# Antibody Fv design against the MgtE N-terminal domain protein

The target was the magnesium transporter MgtE N-terminal domain-containing protein from Vibrio diabolicus.

Target sequence: MMIDSSQLQINRKVPHLLAEIIKAIESTEDLGFLKDYQEAQIANILESVNITYRKRVIEAVPPEKYWTVLNLLRYDTAKHIHQSLNKELQHERLAYITDSELIIFCRLSTDRVCG

Starting Fv, numbered sequentially along each chain: VH: DVQLQESGPSLVKPSQTLSLTCSVTGDSISSYNWSWIRKFPGNRLEYMGFVNGLGFTNYNPSLKSRISITRDTSKNQYYLDLNSVTTEDTATYYCANDFMDYWGQGTLVTVSA VL: DIVLTQSPATLSVTPGNSVSLSCRASQSIDNSLHWYQQKSHESPRLLIKYADQLESGIPSRFSGSGSGTDFTLSINSVETEDFGMYFCQQSYSVSNTFGGGTKLEIK

Backbone model:
């Protein structure tokens, strides 16, 4: 796997990027720039912020990338993040779930579809 | 299971710095964010701030000029320093994890001359 | 800061009866509202997160509902161990405020 120079620059700027996300959330600005980051970088940010920021960041992640991001998180973090979505958003993300991701979802949920 | 325990002085004089330690067992403090909360006489709770596993902090704006939350990953401990205390800082101080589903027992700190 | 107003301040109930506790936010906080129980000389205990998500190990007689500004904690068939203080807390803003509490006491 070849490391992209833009990814190296982003990794070296992780503290600055975290500050920019906090600033955007506090000023109610769009987090659309997250689409330009790898799921692993989003997961690192989610592990680094408190529950207020986690909810805002995960809601800005495109629905089709949601399960990939959750799969990169620690179990407790992923569970908490999924529980933070309202029911409408939870149902929307379930439409993007694959069979392998359903196994992961069932580790995060007691939903009757799991059992 | 994660367990948290506060320690520090129970009496602090006005104008001094209140310093507390939270000792964490059952998980590494570098894996989560860790918070301080206090409960005043009269049952009012106040969120004070957090430190994350990378050392970043976020503080309640009302405390921002006086508060410092730090960590020592080798000891698996994180700390509260509250500067220039007054009698209005008398409270029970709790450490808690980010999700606030694990809390320490709390330690009463009295600020008195 | 987001103000959380809990009502009633005190609620007297006979064990076996059901109760509802109210928390109202000064602005919409989506579902970012959590409920805690605190008994005398104990630390707060998380009961409900994100308005309606029952925490593991909490009895099913506890439930939560609401979104936006109006939230309710319900206790079906109150038991003697349920008496104590109940607090709501919001995580919508970075200041993370708590309500003033409702005391649940024996009638």
């Amino acid at each position: 796997m070849m490391i992209d120079s833009s990814q190296l620059q982003i990794n070296r700027k992780v503290p600055h990027l975290l500050a920019e996300i906090i600033k955007a959330i506090e000023s109610t600005e769009d987090l659309g720039f997250l689409k330009d980051y790898q799921e692993a970088q989003i997961a690192n940010i989610l592990e680094s912020v408190n529950i207020t920021y986690r909810k805002r960041v995960i809601e800005a992640v495109p629905p089709e990338k949601y399960w990939t991001v959750l799969n990169l998180l620690r179990y407790d973090t992923a569970k908490h993040i999924h529980q933070s979505l309202n029911k409408e958003l939870q149902h929307e993300r379930l439409a993007y779930i694959t069979d392998s991701e359903l196994i992961i979802f069932c580790r995060l949920s007691t939903d009757r579809v799991c059992g | 299971d994660v367990q948290l325990q506060e320690s520090g002085p129970s009496l602090v004089k006005p104008s001094q710095t209140l310093s507390l330690t939270c000792s964490v067992t059952g998980d590494s403090i570098s894996s989560y964010n860790w918070s301080w909360i206090r409960k005043f006489p009269g049952n009012r709770l106040e969120y004070m701030g957090f430190v994350n596993g990378l050392g970043f902090t976020n503080y309640n704006p009302s405390l921002k000029s006086r508060i410092s939350i730090t960590r020592d990953t080798s000891k698996n401990q994180y700390y509260l320093d509250l500067n220039s205390v007054t009698t209005e800082d008398t409270a029970t101080y709790y450490c808690a994890n980010d999700f606030m589903d694990y809390w320490g027992q709390g330690t009463l700190v009295t600020v008195s001359a | 800061d987001i103000v959380l107003t809990q009502s009633p301040a005190t609620l007297s109930v006979t064990p076996g009866n059901s109760v509802s506790l109210s928390c109202r936010a000064s602005q919409s906080i989506d579902n970012s509202l959590h409920w805690y129980q605190q008994k005398s000389h104990e630390s707060p205990r998380l009961l409900i997160k994100y308005a309606d998500q029952l925490e593991s190990g909490i009895p099913s007689r506890f439930s939560g509902s609401g979104s936006g500004t109006d939230f309710t904690l319900s206790i079906n068939s109150v038991e003697t161990e349920d008496f104590g203080m109940y607090f709501c807390q919001q995580s919508y803003s970075v200041s993370n405020t708590f309500g003033g509490g409702t005391k649940l006491e024996i009638k």

All structures and binding outcomes here were computed, not measured.

## Heavy CDR-H1 and its neighbours

The likely effect of heavy Tyr32Asn + Asn33Val was weaker binding than in the starting design, which remained the incumbent. Heavy Tyr32 had rested against target Arg74 and hydrogen-bonded to target Asp76, while heavy Asn33 had bonded to the backbone of target Val49. The variant could not be placed reliably, so the cause stayed open.

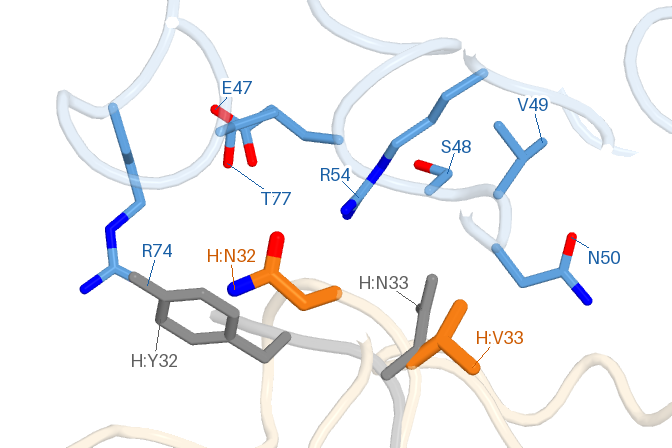
Heavy Tyr32Asn + Asn33Val laid onto the earlier pose, with old side chains gray, new ones orange and target residues, including Val49, Asn50 and Arg74, blue. Each close-up shows one of several predicted models, with close polar atoms joined by dashes; only those that persist from model to model count as bonds in the text.

Heavy Tyr32Asp + Gly53Ser + Asp98Glu was flagged as about level in predicted affinity and was not kept. Heavy Glu98 preserved the salt bridge to target Arg54 and added contact with target Ile51, suggesting that either acid could serve here. Heavy Asp32 only grazed target Arg74, which also lost its salt bridge to heavy Asp27. Heavy position 53 made no lasting contact in either form.

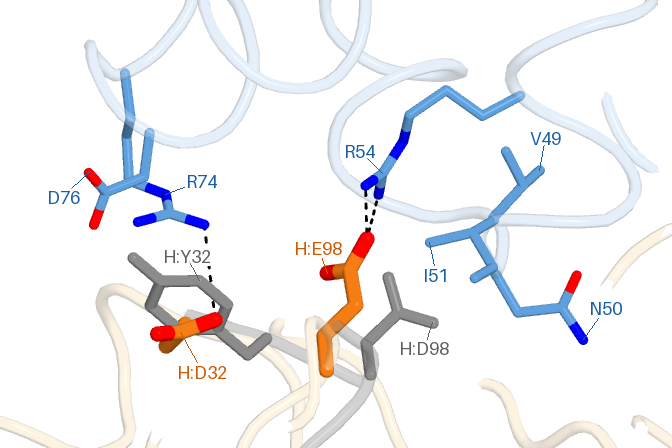
Heavy Tyr32Asp + Asp98Glu with target Ile51, Arg54, Arg74 and Asp76.

## The light-chain face and heavy CDR-H2

The binder bearing light Lys49Tyr + Val94Asn was predicted to stick far worse than the incumbent. Light Lys49 had hydrogen-bonded to target Gln83, and light Val94 had lain against target Thr52 and Tyr53. No dependable pose emerged, but a bulky ring at the first site or a polar amide at the second may have fitted poorly.

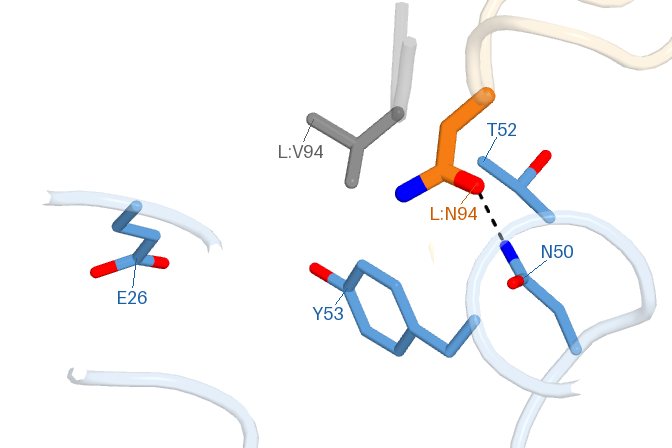
Light Val94Asn with target Asn50, Thr52 and Tyr53.

For heavy Phe50Tyr + light Asp30Glu + light Tyr50Arg, computed affinity showed a steep decline from the incumbent. Heavy Phe50 had touched target Asn50, and light Asp30 had paired with target Lys55. Light Tyr50 had spread across target Lys55, His80, Gln83 and Ser84. Arginine there would trade an aromatic face for a positive charge near that lysine, a plausible penalty, although the new geometry was unresolved.

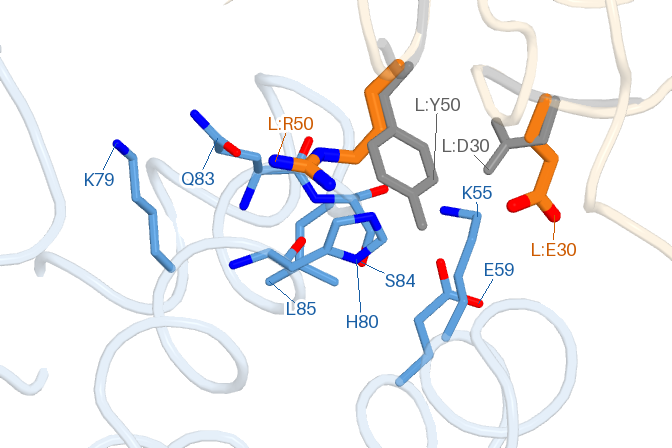
Light Asp30Glu + Tyr50Arg laid onto the earlier pose, with target Lys55, Glu59 and His80.

For binding to the target, heavy Phe56Tyr + light Tyr92Arg was predicted to be beneficial, and this variant became the incumbent. Heavy Phe56 had touched target Leu18, whereas the tyrosine met target Ile22 and hydrogen-bonded to target Tyr53, a partner suited to its added hydroxyl. Light Arg92 kept the backbone hydrogen bond to target Arg56 despite their like charges. Elsewhere, heavy Tyr32 gained a bond to target Thr77, and heavy Asn33 to the backbone of target Asn50. Neither substitution could be credited alone.

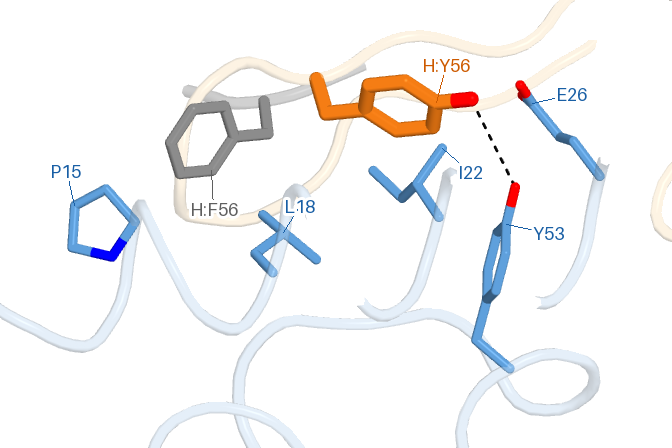
Heavy Phe56Tyr with target Leu18, Ile22 and Tyr53.

## Heavy CDR-H3

Heavy Asp98Asn + Phe99Tyr was expected to make binding much weaker than the incumbent's. Neutral heavy Asn98 touched target Asn50 and bonded to the backbone of target Ile51, but gave up the salt bridge to target Arg54. Heavy Phe99 had covered target Asp76, Thr77 and His80; the tyrosine lay against target Ile51, Arg54 and His80 and hydrogen-bonded to target Arg54 and Thr77. These bonds apparently could not offset the loss of the charge pair and the recently gained CDR-H1 bonds.

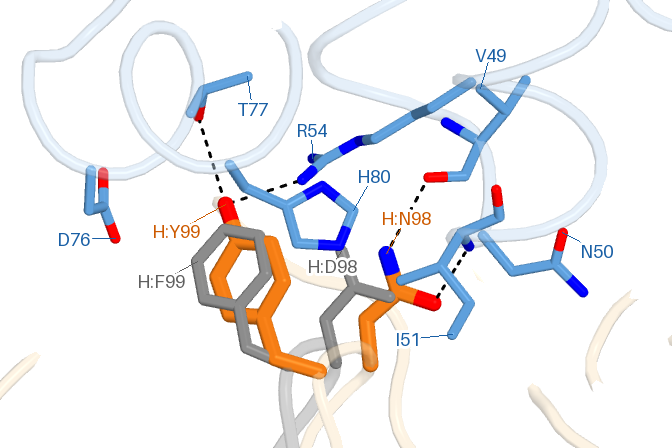
Heavy Asp98Asn + Phe99Tyr with target Ile51, Arg54, Thr77 and His80.

Heavy Asp98Asn + heavy Phe99Tyr + light Ser95Asn was flagged as far below the incumbent in predicted affinity. The salt bridge to target Arg54 was again missing, though heavy Tyr99 hydrogen-bonded to that arginine. Light position 95 had no steady partner before or after, consistent with its failure to rescue the heavy-chain pair.

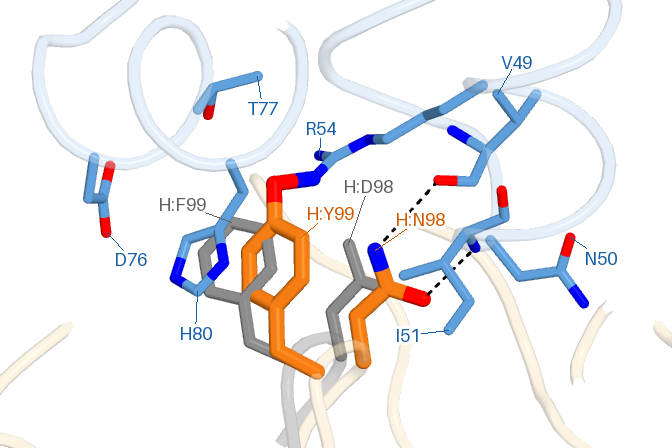
Heavy Asp98Asn + Phe99Tyr with target Asn50, Ile51, Arg54 and His80.

With heavy Asn33Val + Phe99Tyr, the binder was modelled as holding the target far less well than the incumbent, and in a different pose. Heavy position 33 moved from target Val49 and Asn50 to target Arg74, while heavy position 99 left its usual patch for target Tyr75. Because the whole binder moved, these contacts said little about either substitution's local fit.

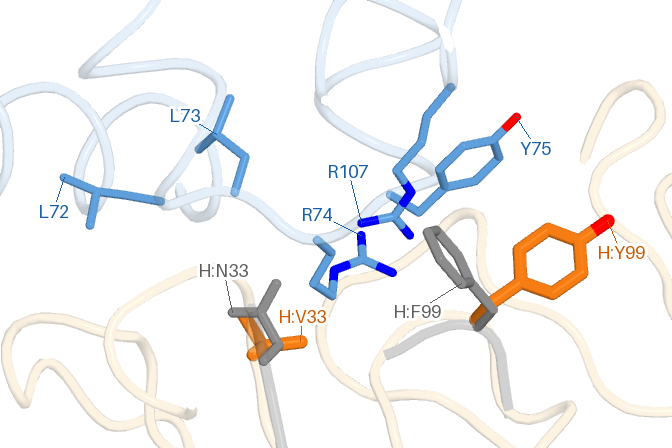
Heavy Asn33Val + Phe99Tyr with target Arg74 and Tyr75, the old binder laid onto the new pose.

## Light CDR-L2 and the heavy-chain loops

The affinity prediction for heavy Asn33Arg + light Tyr50Thr was a large decline from the incumbent, with no trustworthy pose. Heavy Asn33 had bonded to the backbone of target Val49 and Asn50, where a long, charged arginine may have lacked room. Threonine was probably too small to cover target Lys55, His80 and Ser84 as light Tyr50 had.

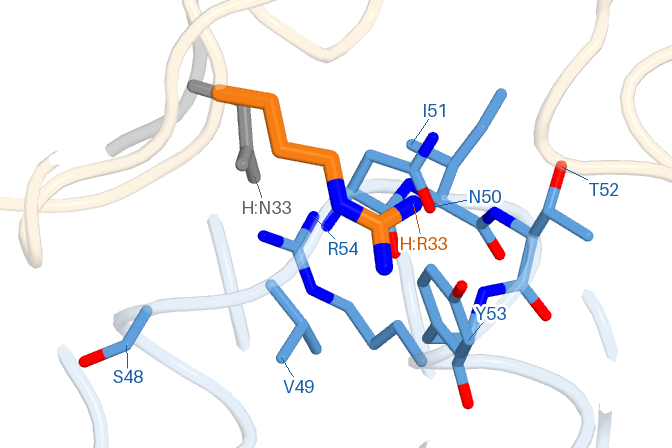
Heavy Asn33Arg laid onto the earlier pose, with target Val49, Asn50 and Arg54.

For predicted binding, heavy Leu54His + light Tyr50Thr was strongly detrimental relative to the incumbent. Heavy Leu54 had leaned on target Leu18 and Ser48, and histidine offered a more polar surface. The variant's placement was uncertain, but the repeated removal of the light Tyr50 ring suggested a shared cause.

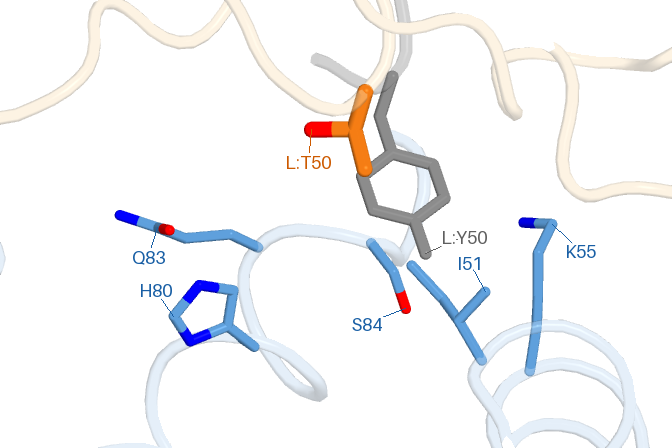
Light Tyr50Thr with target Lys55, His80 and Ser84.

The expected effect of heavy Phe50Gly + light Tyr50Gly was binding far weaker than the incumbent's. The heavy-chain ring had met target Asn50, and the light-chain ring target Lys55, His80 and Ser84. Neither glycine held a contact, and the CDR-H1 bonds to target Thr77 and Asn50 also disappeared. Lost packing was a likely explanation, though each ring's share was unknown.

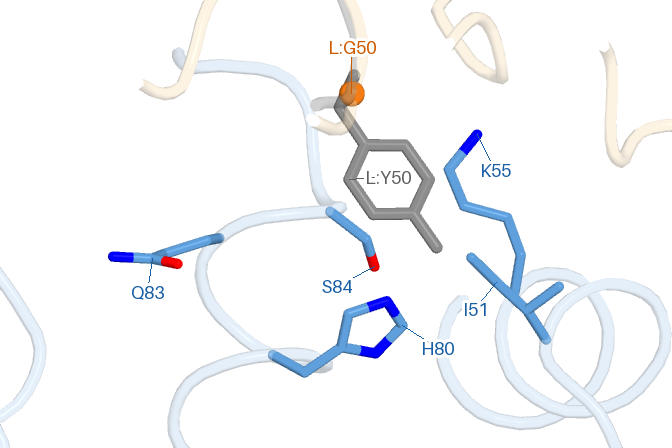
Light Tyr50Gly with target Lys55, His80 and Ser84.

## Heavy position 98 and the surrounding loops

Heavy Tyr32Trp + Asn33His + Asp98His was flagged as sharply down from the incumbent in computed affinity. Heavy Tyr32 had bonded to target Arg74 and Thr77, heavy Asn33 to the target backbone, and heavy Asp98 to target Arg54. Without a reliable structure, crowding by the larger rings and loss of the acid both remained possible causes.

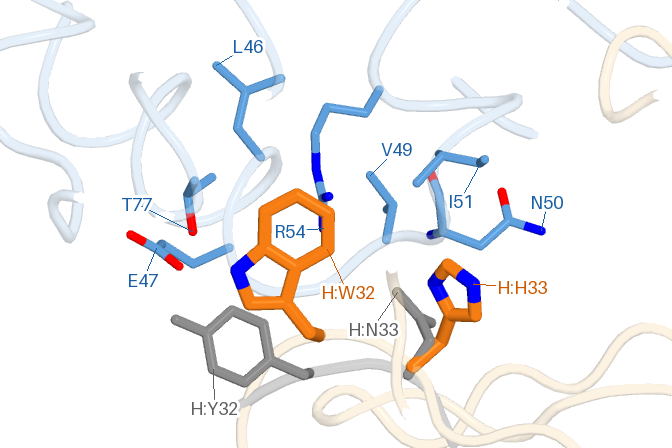
Heavy Tyr32Trp + Asn33His laid onto the earlier pose, with target Val49, Asn50 and Thr77.

The binder carrying heavy Leu54Tyr + heavy Asp98Asn + light Asn31Pro was predicted to stick much worse than the incumbent, and its pose was unclear. It put a larger side chain beside target Leu18 and removed the acid facing target Arg54. Proline also lacked the amide with which light Asn31 had bonded to target Lys55 and the backbone of target Ser84.

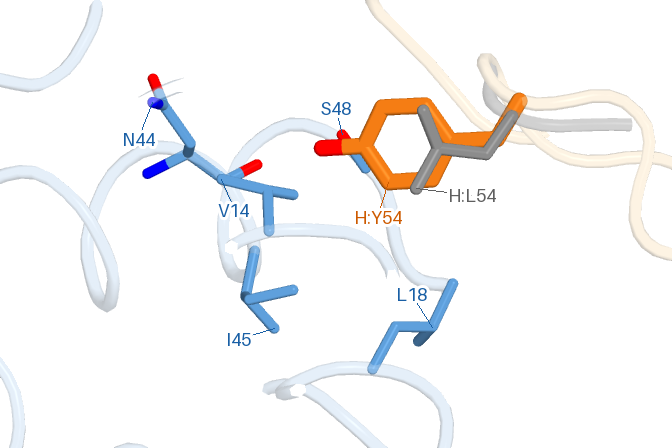
Heavy Leu54Tyr laid onto the earlier pose, with target Leu18 and Ser48.

For heavy Tyr32Gln + Phe50Arg + Asp98Tyr, modelled affinity fell far below the incumbent's. The substitutions removed the rings against target Arg74 and Asn50, along with the charge partner of target Arg54. New contacts could not be assigned, but a more positive binder surface plausibly suited this basic region poorly.

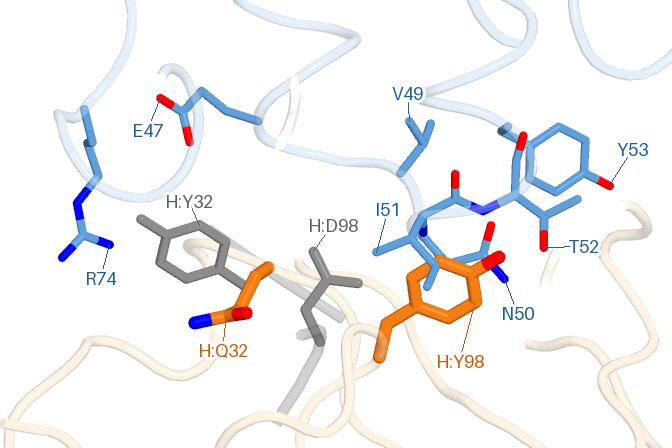
Heavy Tyr32Gln + Asp98Tyr laid onto the earlier pose, with target Asn50, Ile51 and Arg74.

## Around target Ser48 to Lys55

For binding, heavy Asn52Trp + Tyr56Ile was predicted to be detrimental compared with the incumbent. Heavy Trp52 reached target Leu18, Ile22, Val49 and Tyr53 but gave up the asparagine's bond to the backbone of target Ser48. Heavy Ile56 touched target Leu18 and lost the tyrosine's bond to target Tyr53, while CDR-H1 contacts also thinned. Extra hydrophobic packing apparently did not repay these losses.

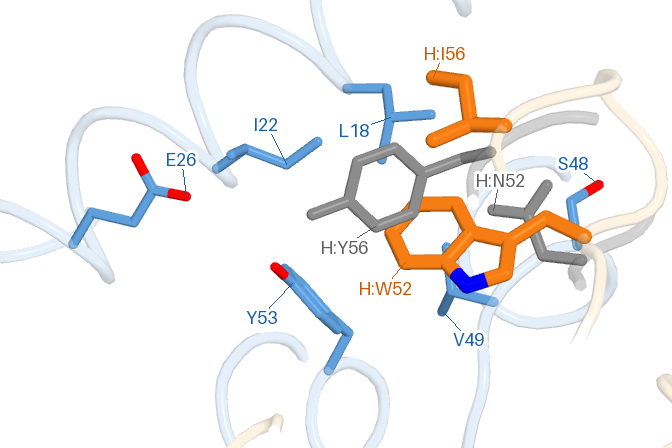
Heavy Asn52Trp + Tyr56Ile with target Leu18, Ile22, Ser48 and Tyr53.

Heavy Tyr32Asn + light Ser91Lys was expected to leave binding much weaker than the incumbent's. Heavy Tyr32 had engaged target Arg74 and Thr77. Light Ser91 had sat against target Ile51, with a backbone hydrogen bond to target Thr52. A lysine may have been too long for so close an approach, though no credible pose confirmed this.

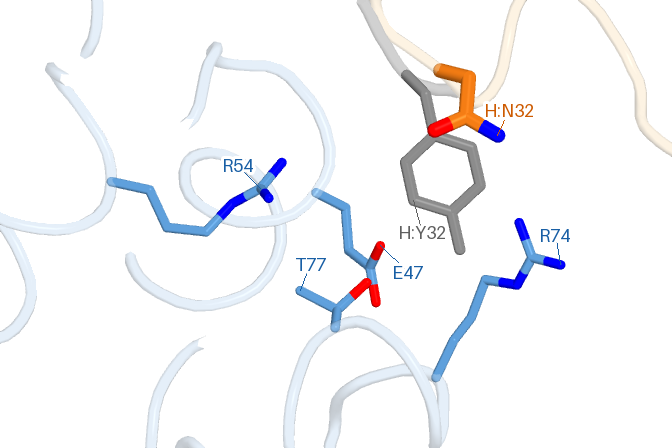
Heavy Tyr32Asn laid onto the earlier pose, with target Arg74 and Thr77.

Heavy Phe50Gln + heavy Asp98Leu + light Lys49Arg was flagged as far lower than the incumbent in predicted affinity. The original residues had contacted target Asn50, Arg54 and Gln83, respectively. Their replacements could not be located with confidence, but leucine could not form a salt bridge, and losing the ring may have added to the cost.

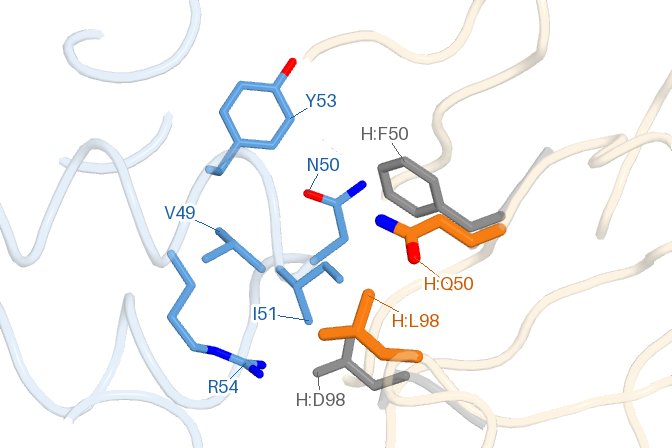
Heavy Phe50Gln + Asp98Leu laid onto the earlier pose, with target Asn50 and Arg54.

The binder bearing heavy Asn33Val + heavy Leu54Asp + light Ser32Asp was predicted to stick better than the incumbent and replaced it. Heavy Asp54 exchanged contact with target Leu18 and Ser48 for a salt bridge to target Lys13. Light Asp32 paired with target Lys55, which the serine had only brushed, despite lying near target Glu59. Heavy Val33 lost the backbone hydrogen bonds but stayed against target Val49 and Asn50.

Elsewhere, heavy Tyr47 gained a bond to target Asn50, and heavy Phe50 extended onto target Val49 and Tyr53. Heavy Asp27 lost its salt bridge to target Arg74, heavy Tyr32 its bond to target Thr77, and light Tyr50 its contact with target Lys55. The new charge pairs may have driven the gain, but no substitution was isolated. Heavy Val33 had also appeared in poorer variants, so its own effect remained unknown.

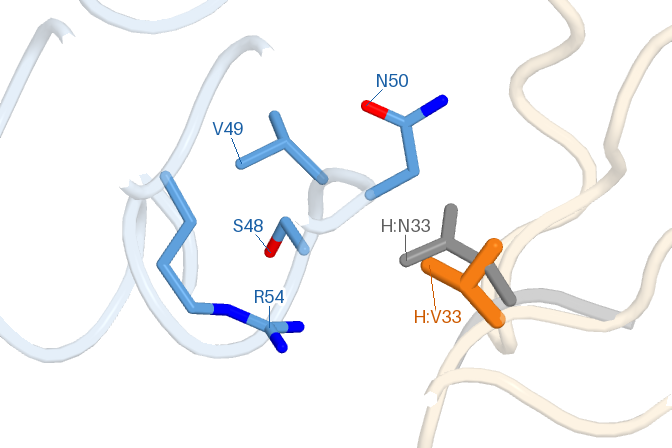
Heavy Asn33Val with target Ser48, Val49, Asn50 and Arg54.

## The whole interface

The best design overall carried heavy Asn33Val + Leu54Asp + Phe56Tyr and light Ser32Asp + Tyr92Arg. It was predicted to bind far better than the starting design, with a confidently modelled interface.

Final sequence: VH: DVQLQESGPSLVKPSQTLSLTCSVTGDSISSYVWSWIRKFPGNRLEYMGFVNGDGYTNYNPSLKSRISITRDTSKNQYYLDLNSVTTEDTATYYCANDFMDYWGQGTLVTVSA VL: DIVLTQSPATLSVTPGNSVSLSCRASQSIDNDLHWYQQKSHESPRLLIKYADQLESGIPSRFSGSGSGTDFTLSINSVETEDFGMYFCQQSRSVSNTFGGGTKLEIK

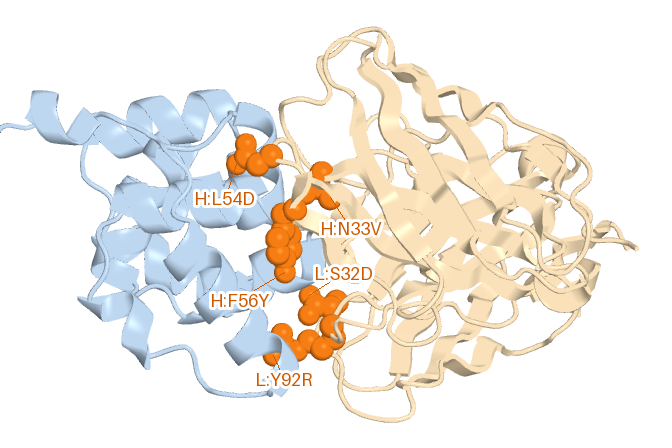
The final complex, with the target pale blue, the binder pale orange and side chains that differ from the start as orange spheres.

The predictions favored acids facing the target's basic residues. The best-supported case was Asp, or possibly Glu, at heavy 98 opposite target Arg54. The final design added aspartates at heavy 54 and light 32 for target Lys13 and Lys55, while light Arg92 paired with target Glu59.

They also favored aromatic packing: light Tyr50 on target His80 and Ser84, heavy Phe99 on target Asp76, Thr77 and His80, heavy Phe50 on target Val49, Asn50 and Tyr53, and heavy Tyr56 on target Leu18 and Ile22. Compact residues appeared to suit the close approaches to target Ser48 through Thr52, namely Val or Asn at heavy 33, Asn at heavy 52 and Ser at light 91.

Although substitutions always came in combination, the predictions argued against removing the acid at heavy 98, replacing residue 50 of either the heavy or the light chain, or putting bulky side chains at those compact positions.